Nanobody variants against a type II peptidyl carrier protein from Streptomycetaceae

Target, the type II peptidyl carrier protein: MWDHKFETLLRDRLPGLDADAPLTEDLPLAAFGLDSMATVGLIVAIEEDYGTPLPDDAVTPANFITPGTVWELVSSLDGAGR

Starting nanobody: QVQLQESGGGLVQAGGSLRLSCAASGYTPSILKRGWYRQAPGKEREFVAAILADGTISYADSVKGRFTISRDNAKNTVYLQMNSLKPEDTAVYYCAAIAEIGGLWYRYWGQGTQVTVSS

A model of the two together, with the target as the first chain:
Amino acid sequence: MWDHKFETLLRDRLPGLDADAPLTEDLPLAAFGLDSMATVGLIVAIEEDYGTPLPDDAVTPANFITPGTVWELVSSLDGAGR
Amino acid sequence: QVQLQESGGGLVQAGGSLRLSCAASGYTPSILKRGWYRQAPGKEREFVAAILADGTISYADSVKGRFTISRDNAKNTVYLQMNSLKPEDTAVYYCAAIAEIGGLWYRYWGQGTQVTVSS
């Protein structure tokens, strides 16, 4: 579903997920260590990697519940300018 | 409710330095992130640097080693020290914050300050 770069970026922010455990589309990120501060850190990492700020309306907890919802957001950044 | 005010921009020769400041005022119960972004003419706004409430700092690759973000929590102010400036650093620099209010997140932007680096 997502590329290796996204998987590494997200796993780096999930201290509760073992390195060999699957990062599934519906995995509840908060249960594996993605609290509010970790989520904002993930936002910064996304903005650093992609070079552009997230849209203001995308800066909301609802976009960071699962890897699937985060990937949808990240995919929209690449597609918006194309 | 959060108001951000940038200052410190100006004209500087290549190789020079500037220090930007961003003061926050108004109701600020929980600031999760403070950051700097920039927008050059004809380009999209881009990430420059951020400091999280826990002290974690991040930089865009283009500014690493030249720019330093810091903060003074007593003054609700963040700074961007810009050294070894290049003409490609010319842009309007915006400070931004993410605040958490009642379980919701709000992003705020300042009005921007112009930085012009001449060759």

The site is largely helical. Target M37, V40, I43 and V44 form a hydrophobic patch, with polar S36 and T39 at one end and acidic E47 and E48 at the other. The site continues through the G51 to L54 loop to D56, V59, T60 and P61. The nanobody meets this surface with its three CDR loops and part of its framework. Numbering is sequential along each chain and follows no antibody scheme.

Every structure and binding outcome here comes from computation, with nothing measured. Each candidate is made from, and compared with, the best design so far, called the incumbent.

1. Predicted binding strength for K33->A with R107->Y seems level with the incumbent, so neither is kept. In CDR1, alanine gives up a salt bridge to target E47 and most of the packing against V40 and V44. In CDR3, tyrosine trades arginine's salt bridge to target E47 and hydrogen bond to the L54 backbone for a hydrogen bond to E47 and packing against D56 and V59. These new contacts may offset the losses.

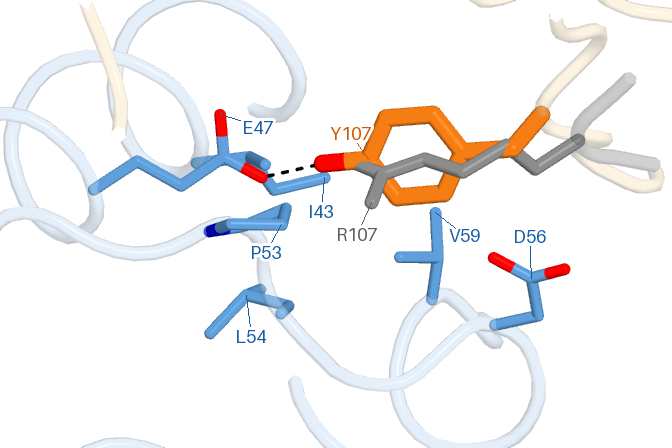
R107->Y near target E47, D56 and V59, with the old side chain gray, the new one orange and target residues blue. Only one of the repeated predictions is pictured each time, with dashes for its possible hydrogen bonds; the text counts only contacts that most of the models share.

2. The computed outcome of D54->N is no real change in binding. Both side chains at this CDR2 position rest against target M37, suggesting that the charge matters little. The incumbent stays.

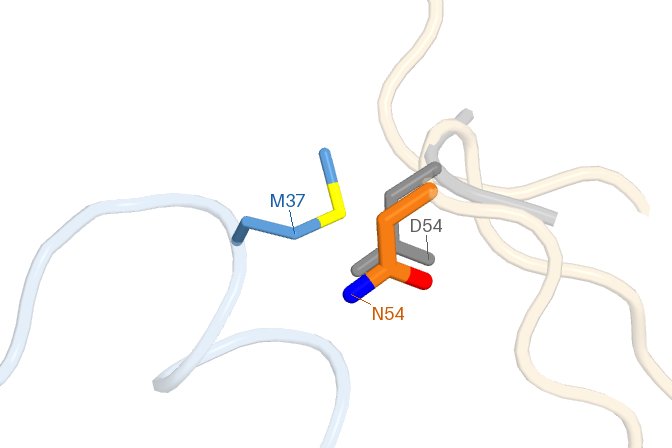
D54->N beside target M37.

3. G103->N is predicted to be neutral for binding and is not kept. This CDR3 position only grazes target P61, and the added amide finds no partner.

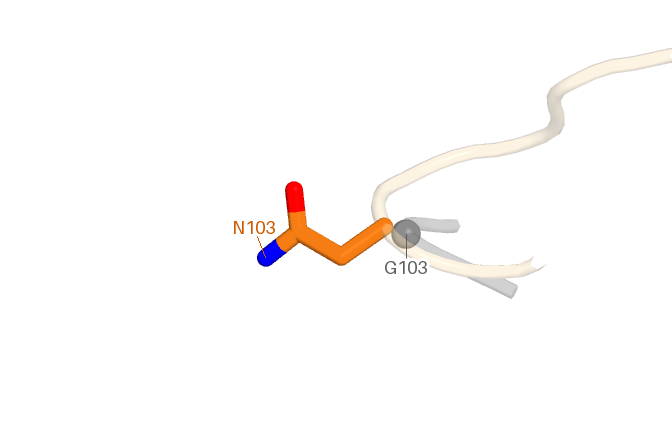
G103->N, with no target residue near enough to draw.

4. Here W105->I is examined. Modelled binding is essentially unaffected, and the incumbent stays. The CDR3 tryptophan covers target S36, T39, I43, V59, T60, P61 and F64, while isoleucine reaches only V59 and P61. Other binder residues may compensate, as L32, I98 and L104 pick up target S36, I43 and P61, respectively.

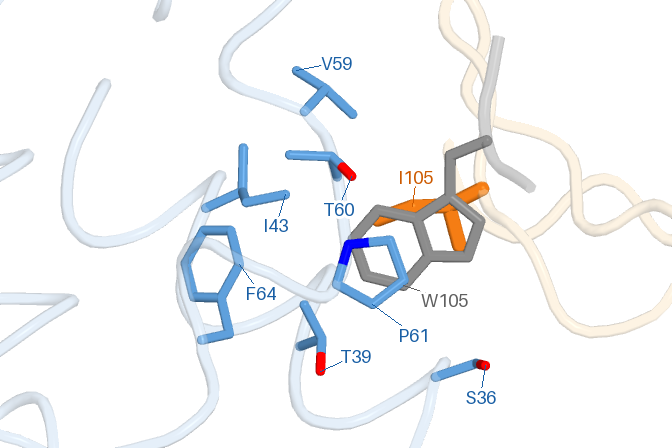
W105->I among target S36, T39, I43, V59, T60, P61 and F64.

5. For L52->R with D54->M, the model expects binding to fall, and both are dropped. In the incumbent, both CDR2 residues lie against target M37, and binder L52 also meets target V40. The candidate cannot be placed reliably, so its contacts are unknown. A charge on this hydrophobic patch is a plausible cost, but neither mutation is tested alone.

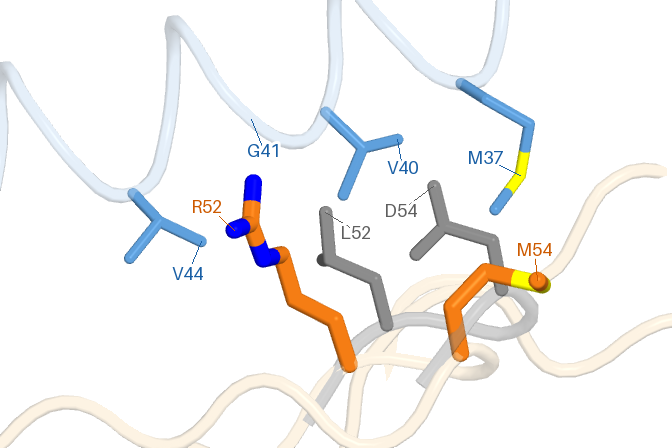
L52->R and D54->M near target M37, V40, G41 and V44.

6. Predicted binding strength for K33->W with R107->Q seems far lower than for the incumbent, which stays. Both salt-bridge partners of target E47 are removed, and no dependable binding geometry emerges. Candidate 1 loses the same charges without penalty, so the cause may be tryptophan's bulk or glutamine's failure to supply the contacts that tyrosine makes.

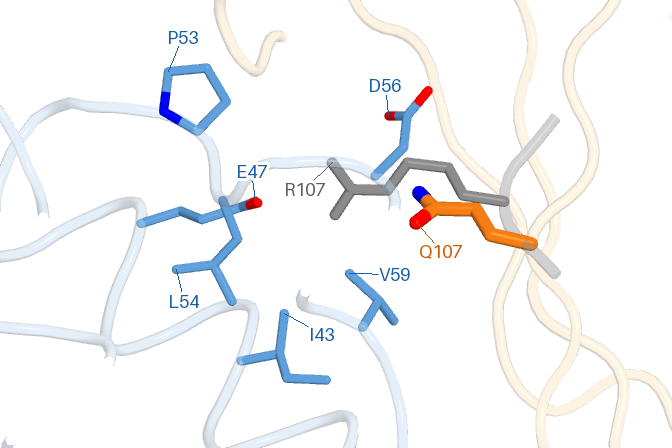
R107->Q near target E47, L54 and D56.

7. The computed outcome of A50->W is a loss of binding, so alanine stays. Its methyl group, in CDR2, sits against target V44. The candidate's placement is uncertain, but a likely explanation is that an indole ring does not fit this space.

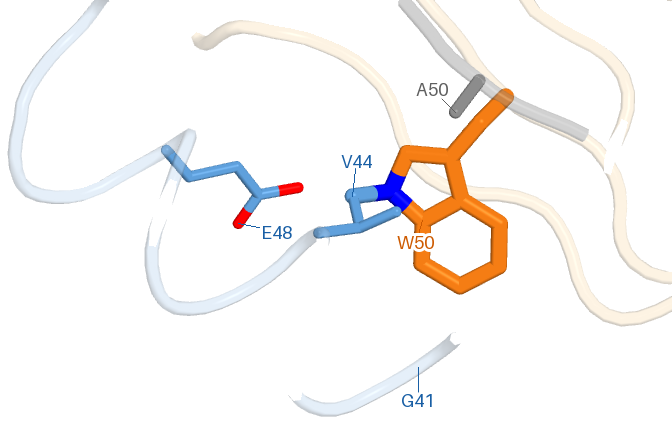
A50->W near target G41, V44 and E48.

8. W105->F is predicted to be favorable for binding and enters the incumbent. Phenylalanine keeps target S36, T39, I43, V59 and P61, adds V40, and in this model lets go of T60 and F64. Binder L32 also gains target S36, and binder I98 gains target V40. The smaller ring may seat better against the helix while retaining reach that isoleucine lacks.

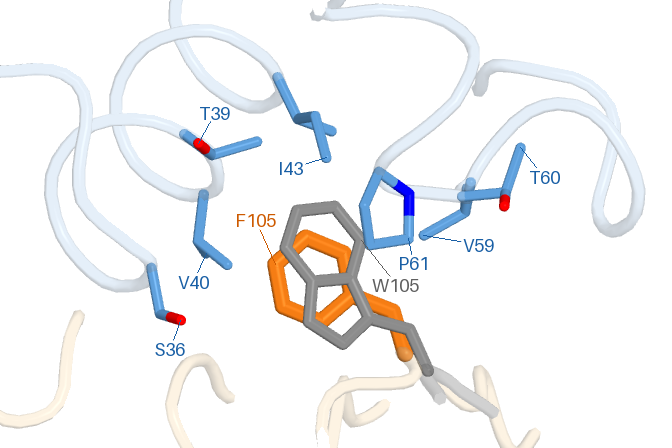
W105->F among target S36, T39, V40, I43, V59 and P61.

9. Here L104->E is examined. Modelled binding is enhanced, and the mutation is carried forward with F105. Leucine at this CDR3 position has no consistent target contact, whereas glutamate forms a hydrogen bond with target T60. The gain probably comes from giving an idle position a polar partner.

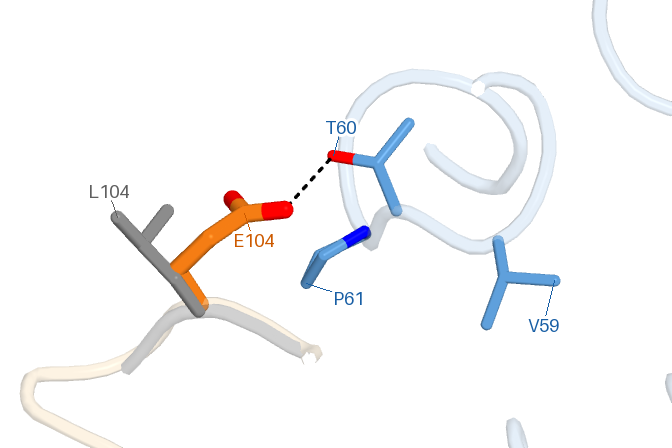
L104->E beside target V59, T60 and P61.

10. For F105->T with R107->W, the model expects binding to fall sharply, and neither is kept. In the current incumbent, F105 spans target S36, T39, V40, I43 and V59 to P61. Binder R107 forms salt bridges with target E47 and D56 and a hydrogen bond with the L54 backbone. The candidate has no trustworthy placement. Lost ring packing and lost charge pairing could both contribute.

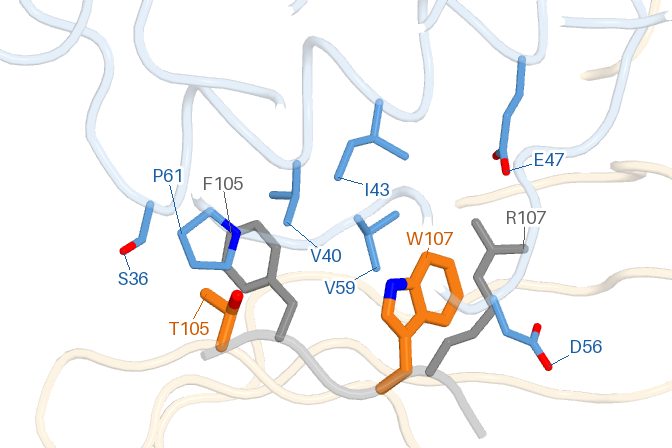
F105->T and R107->W near target V40, I43, E47, D56 and V59.

11. Predicted binding strength for L52->S with R107->K seems far below that of the incumbent, which stays. Serine nearly loses contact with target M37. Lysine keeps the salt bridge to target E47, but only packs against D56 and misses the L54 backbone. Binder L32, F105 and W109 also lose target M37, I43 and P53, respectively. The loosening is widespread and cannot be assigned to either mutation alone.

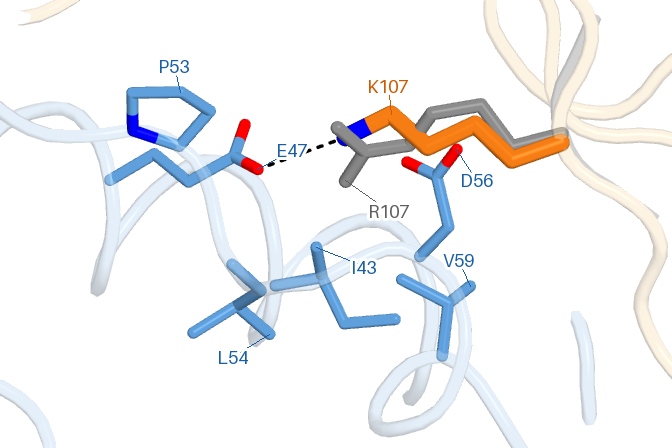
R107->K near target E47, P53, L54 and D56.

12. The computed outcome of K33->M with D54->T is a gain in binding, and both join the incumbent. Methionine keeps lysine's packing against target V40 and V44 without the E47 salt bridge, while threonine still meets target M37. Binder L52 gains target G41, and binder R107 loses its bond to the target L54 backbone. An uncharged chain may suit the two valines better, although threonine could equally contribute.

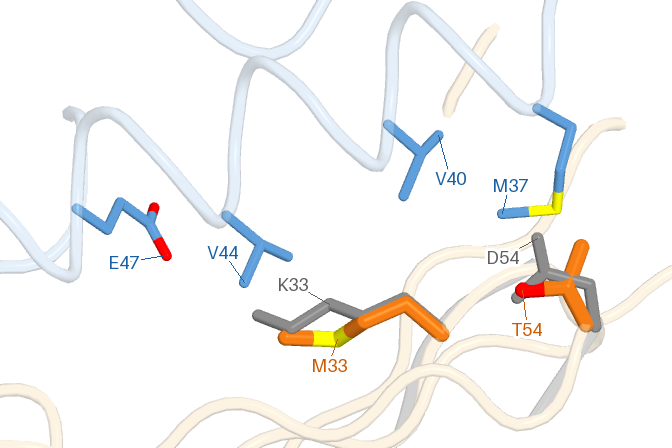
K33->M and D54->T with target M37, V40, V44 and E47.

13. Y59->F is predicted to be neutral for binding and is not kept. With or without its hydroxyl, this CDR2 ring only skims target E48. The contact between binder L52 and target G41 disappears at no apparent cost.

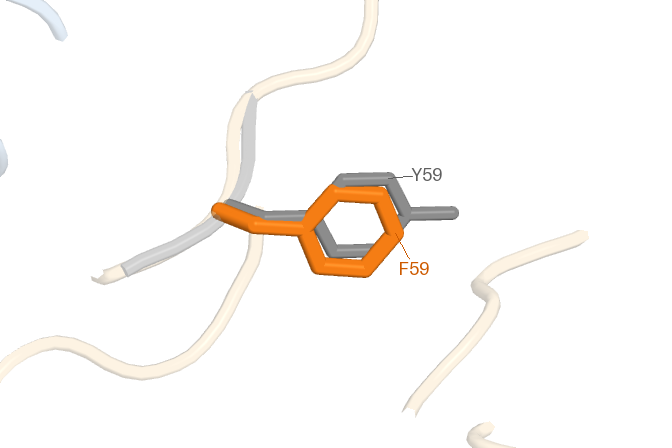
Y59->F, with no target residue within drawing range.

14. Here R107->M is examined. Modelled binding is diminished, so arginine stays. Methionine rests against target D56, as binder W109 now does, but the salt bridge to target E47 is gone. Framework F47 loses its backbone hydrogen bond to target G51, and binder L52 leaves target M37 and G41. With binder K33 already replaced, target E47 has no salt-bridge partner left, and methionine cannot offer tyrosine's hydrogen bond, which may explain the decline.

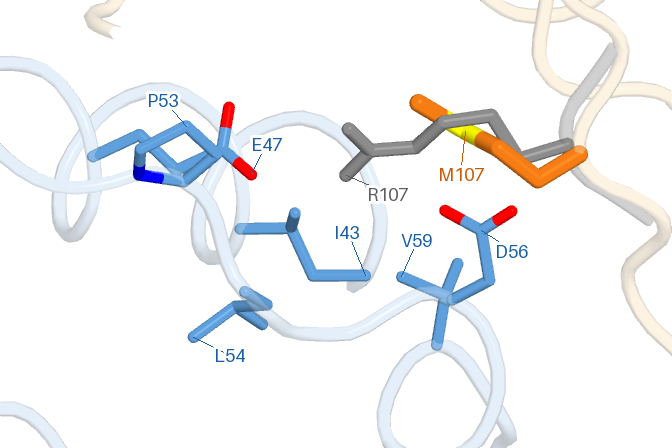
R107->M near target E47, L54 and D56.

15. For G103->V, the model expects binding to hold, and the incumbent is unchanged. Like glycine and asparagine, valine scarcely reaches target P61. Binder L52 again loses target G41 without evident consequence.

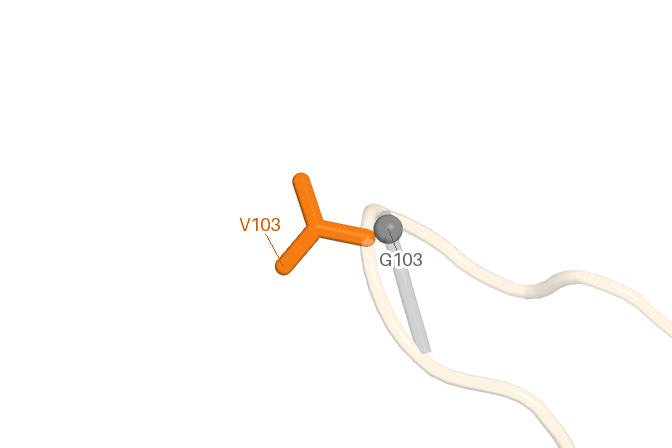
G103->V, with no target residue close enough to appear.

16. Predicted binding strength for F105->V with R107->N seems far lower than for the incumbent, and both are dropped. The mutations remove the ring lying across target V40, I43 and V59 and the salt bridge to target E47. The modelled arrangement is too uncertain to give new contacts. Both replacements may be too short, but their effects are not separated.

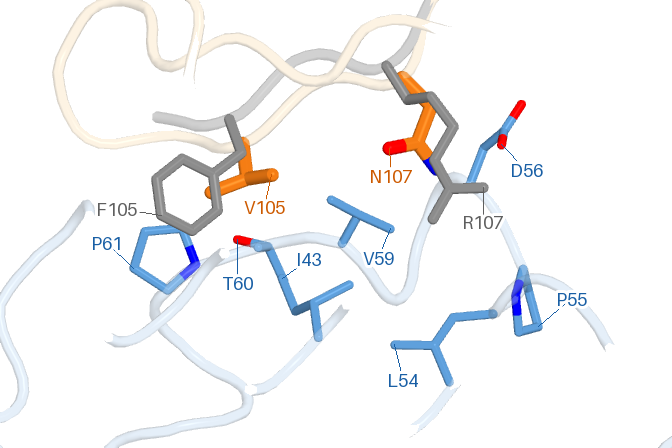
F105->V and R107->N laid onto the incumbent's pose, near target I43, L54, D56, V59 and P61.

The best design overall is candidate 12, which carries K33->M, D54->T, L104->E and W105->F. It is predicted to bind far better than the start, and its interface is modelled with confidence.

Its sequence: QVQLQESGGGLVQAGGSLRLSCAASGYTPSILMRGWYRQAPGKEREFVAAILATGTISYADSVKGRFTISRDNAKNTVYLQMNSLKPEDTAVYYCAAIAEIGGEFYRYWGQGTQVTVSS

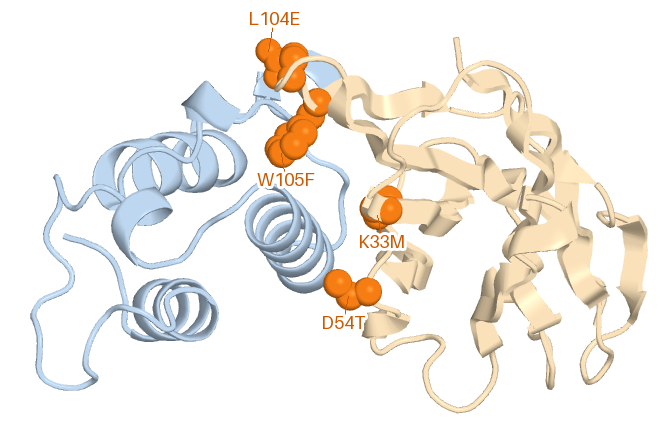
The whole complex, with the target pale blue, the nanobody pale orange and the side chains that differ from the start as orange spheres.

Against this target, the predictions favor moderately sized, uncharged side chains over the M37, V40 and V44 patch, supplied by binder L32, M33, L52, T54 and I98, with a small residue at binder position 50. At binder position 105, phenylalanine does better than tryptophan or isoleucine. The framework contributes too: binder Y37, R45 and W109 surround target P53, while binder F47 covers target V44 and bonds to the G51 backbone.

Around this core, the predictions favor polar pairing: binder R107 and Y37 with target E47, binder E104 with target T60, binder E100 with target S36, and binder W109 with target D56. Binder positions 59 and 103 tolerate the substitutions tried. The predictions argue against tryptophan at binder position 50 and methionine at 107. Less certainly, because the evidence comes from paired mutations, they also disfavor arginine or serine at 52, tryptophan at 33, threonine or valine at 105, and most other replacements tried for R107, with tyrosine the tolerated exception.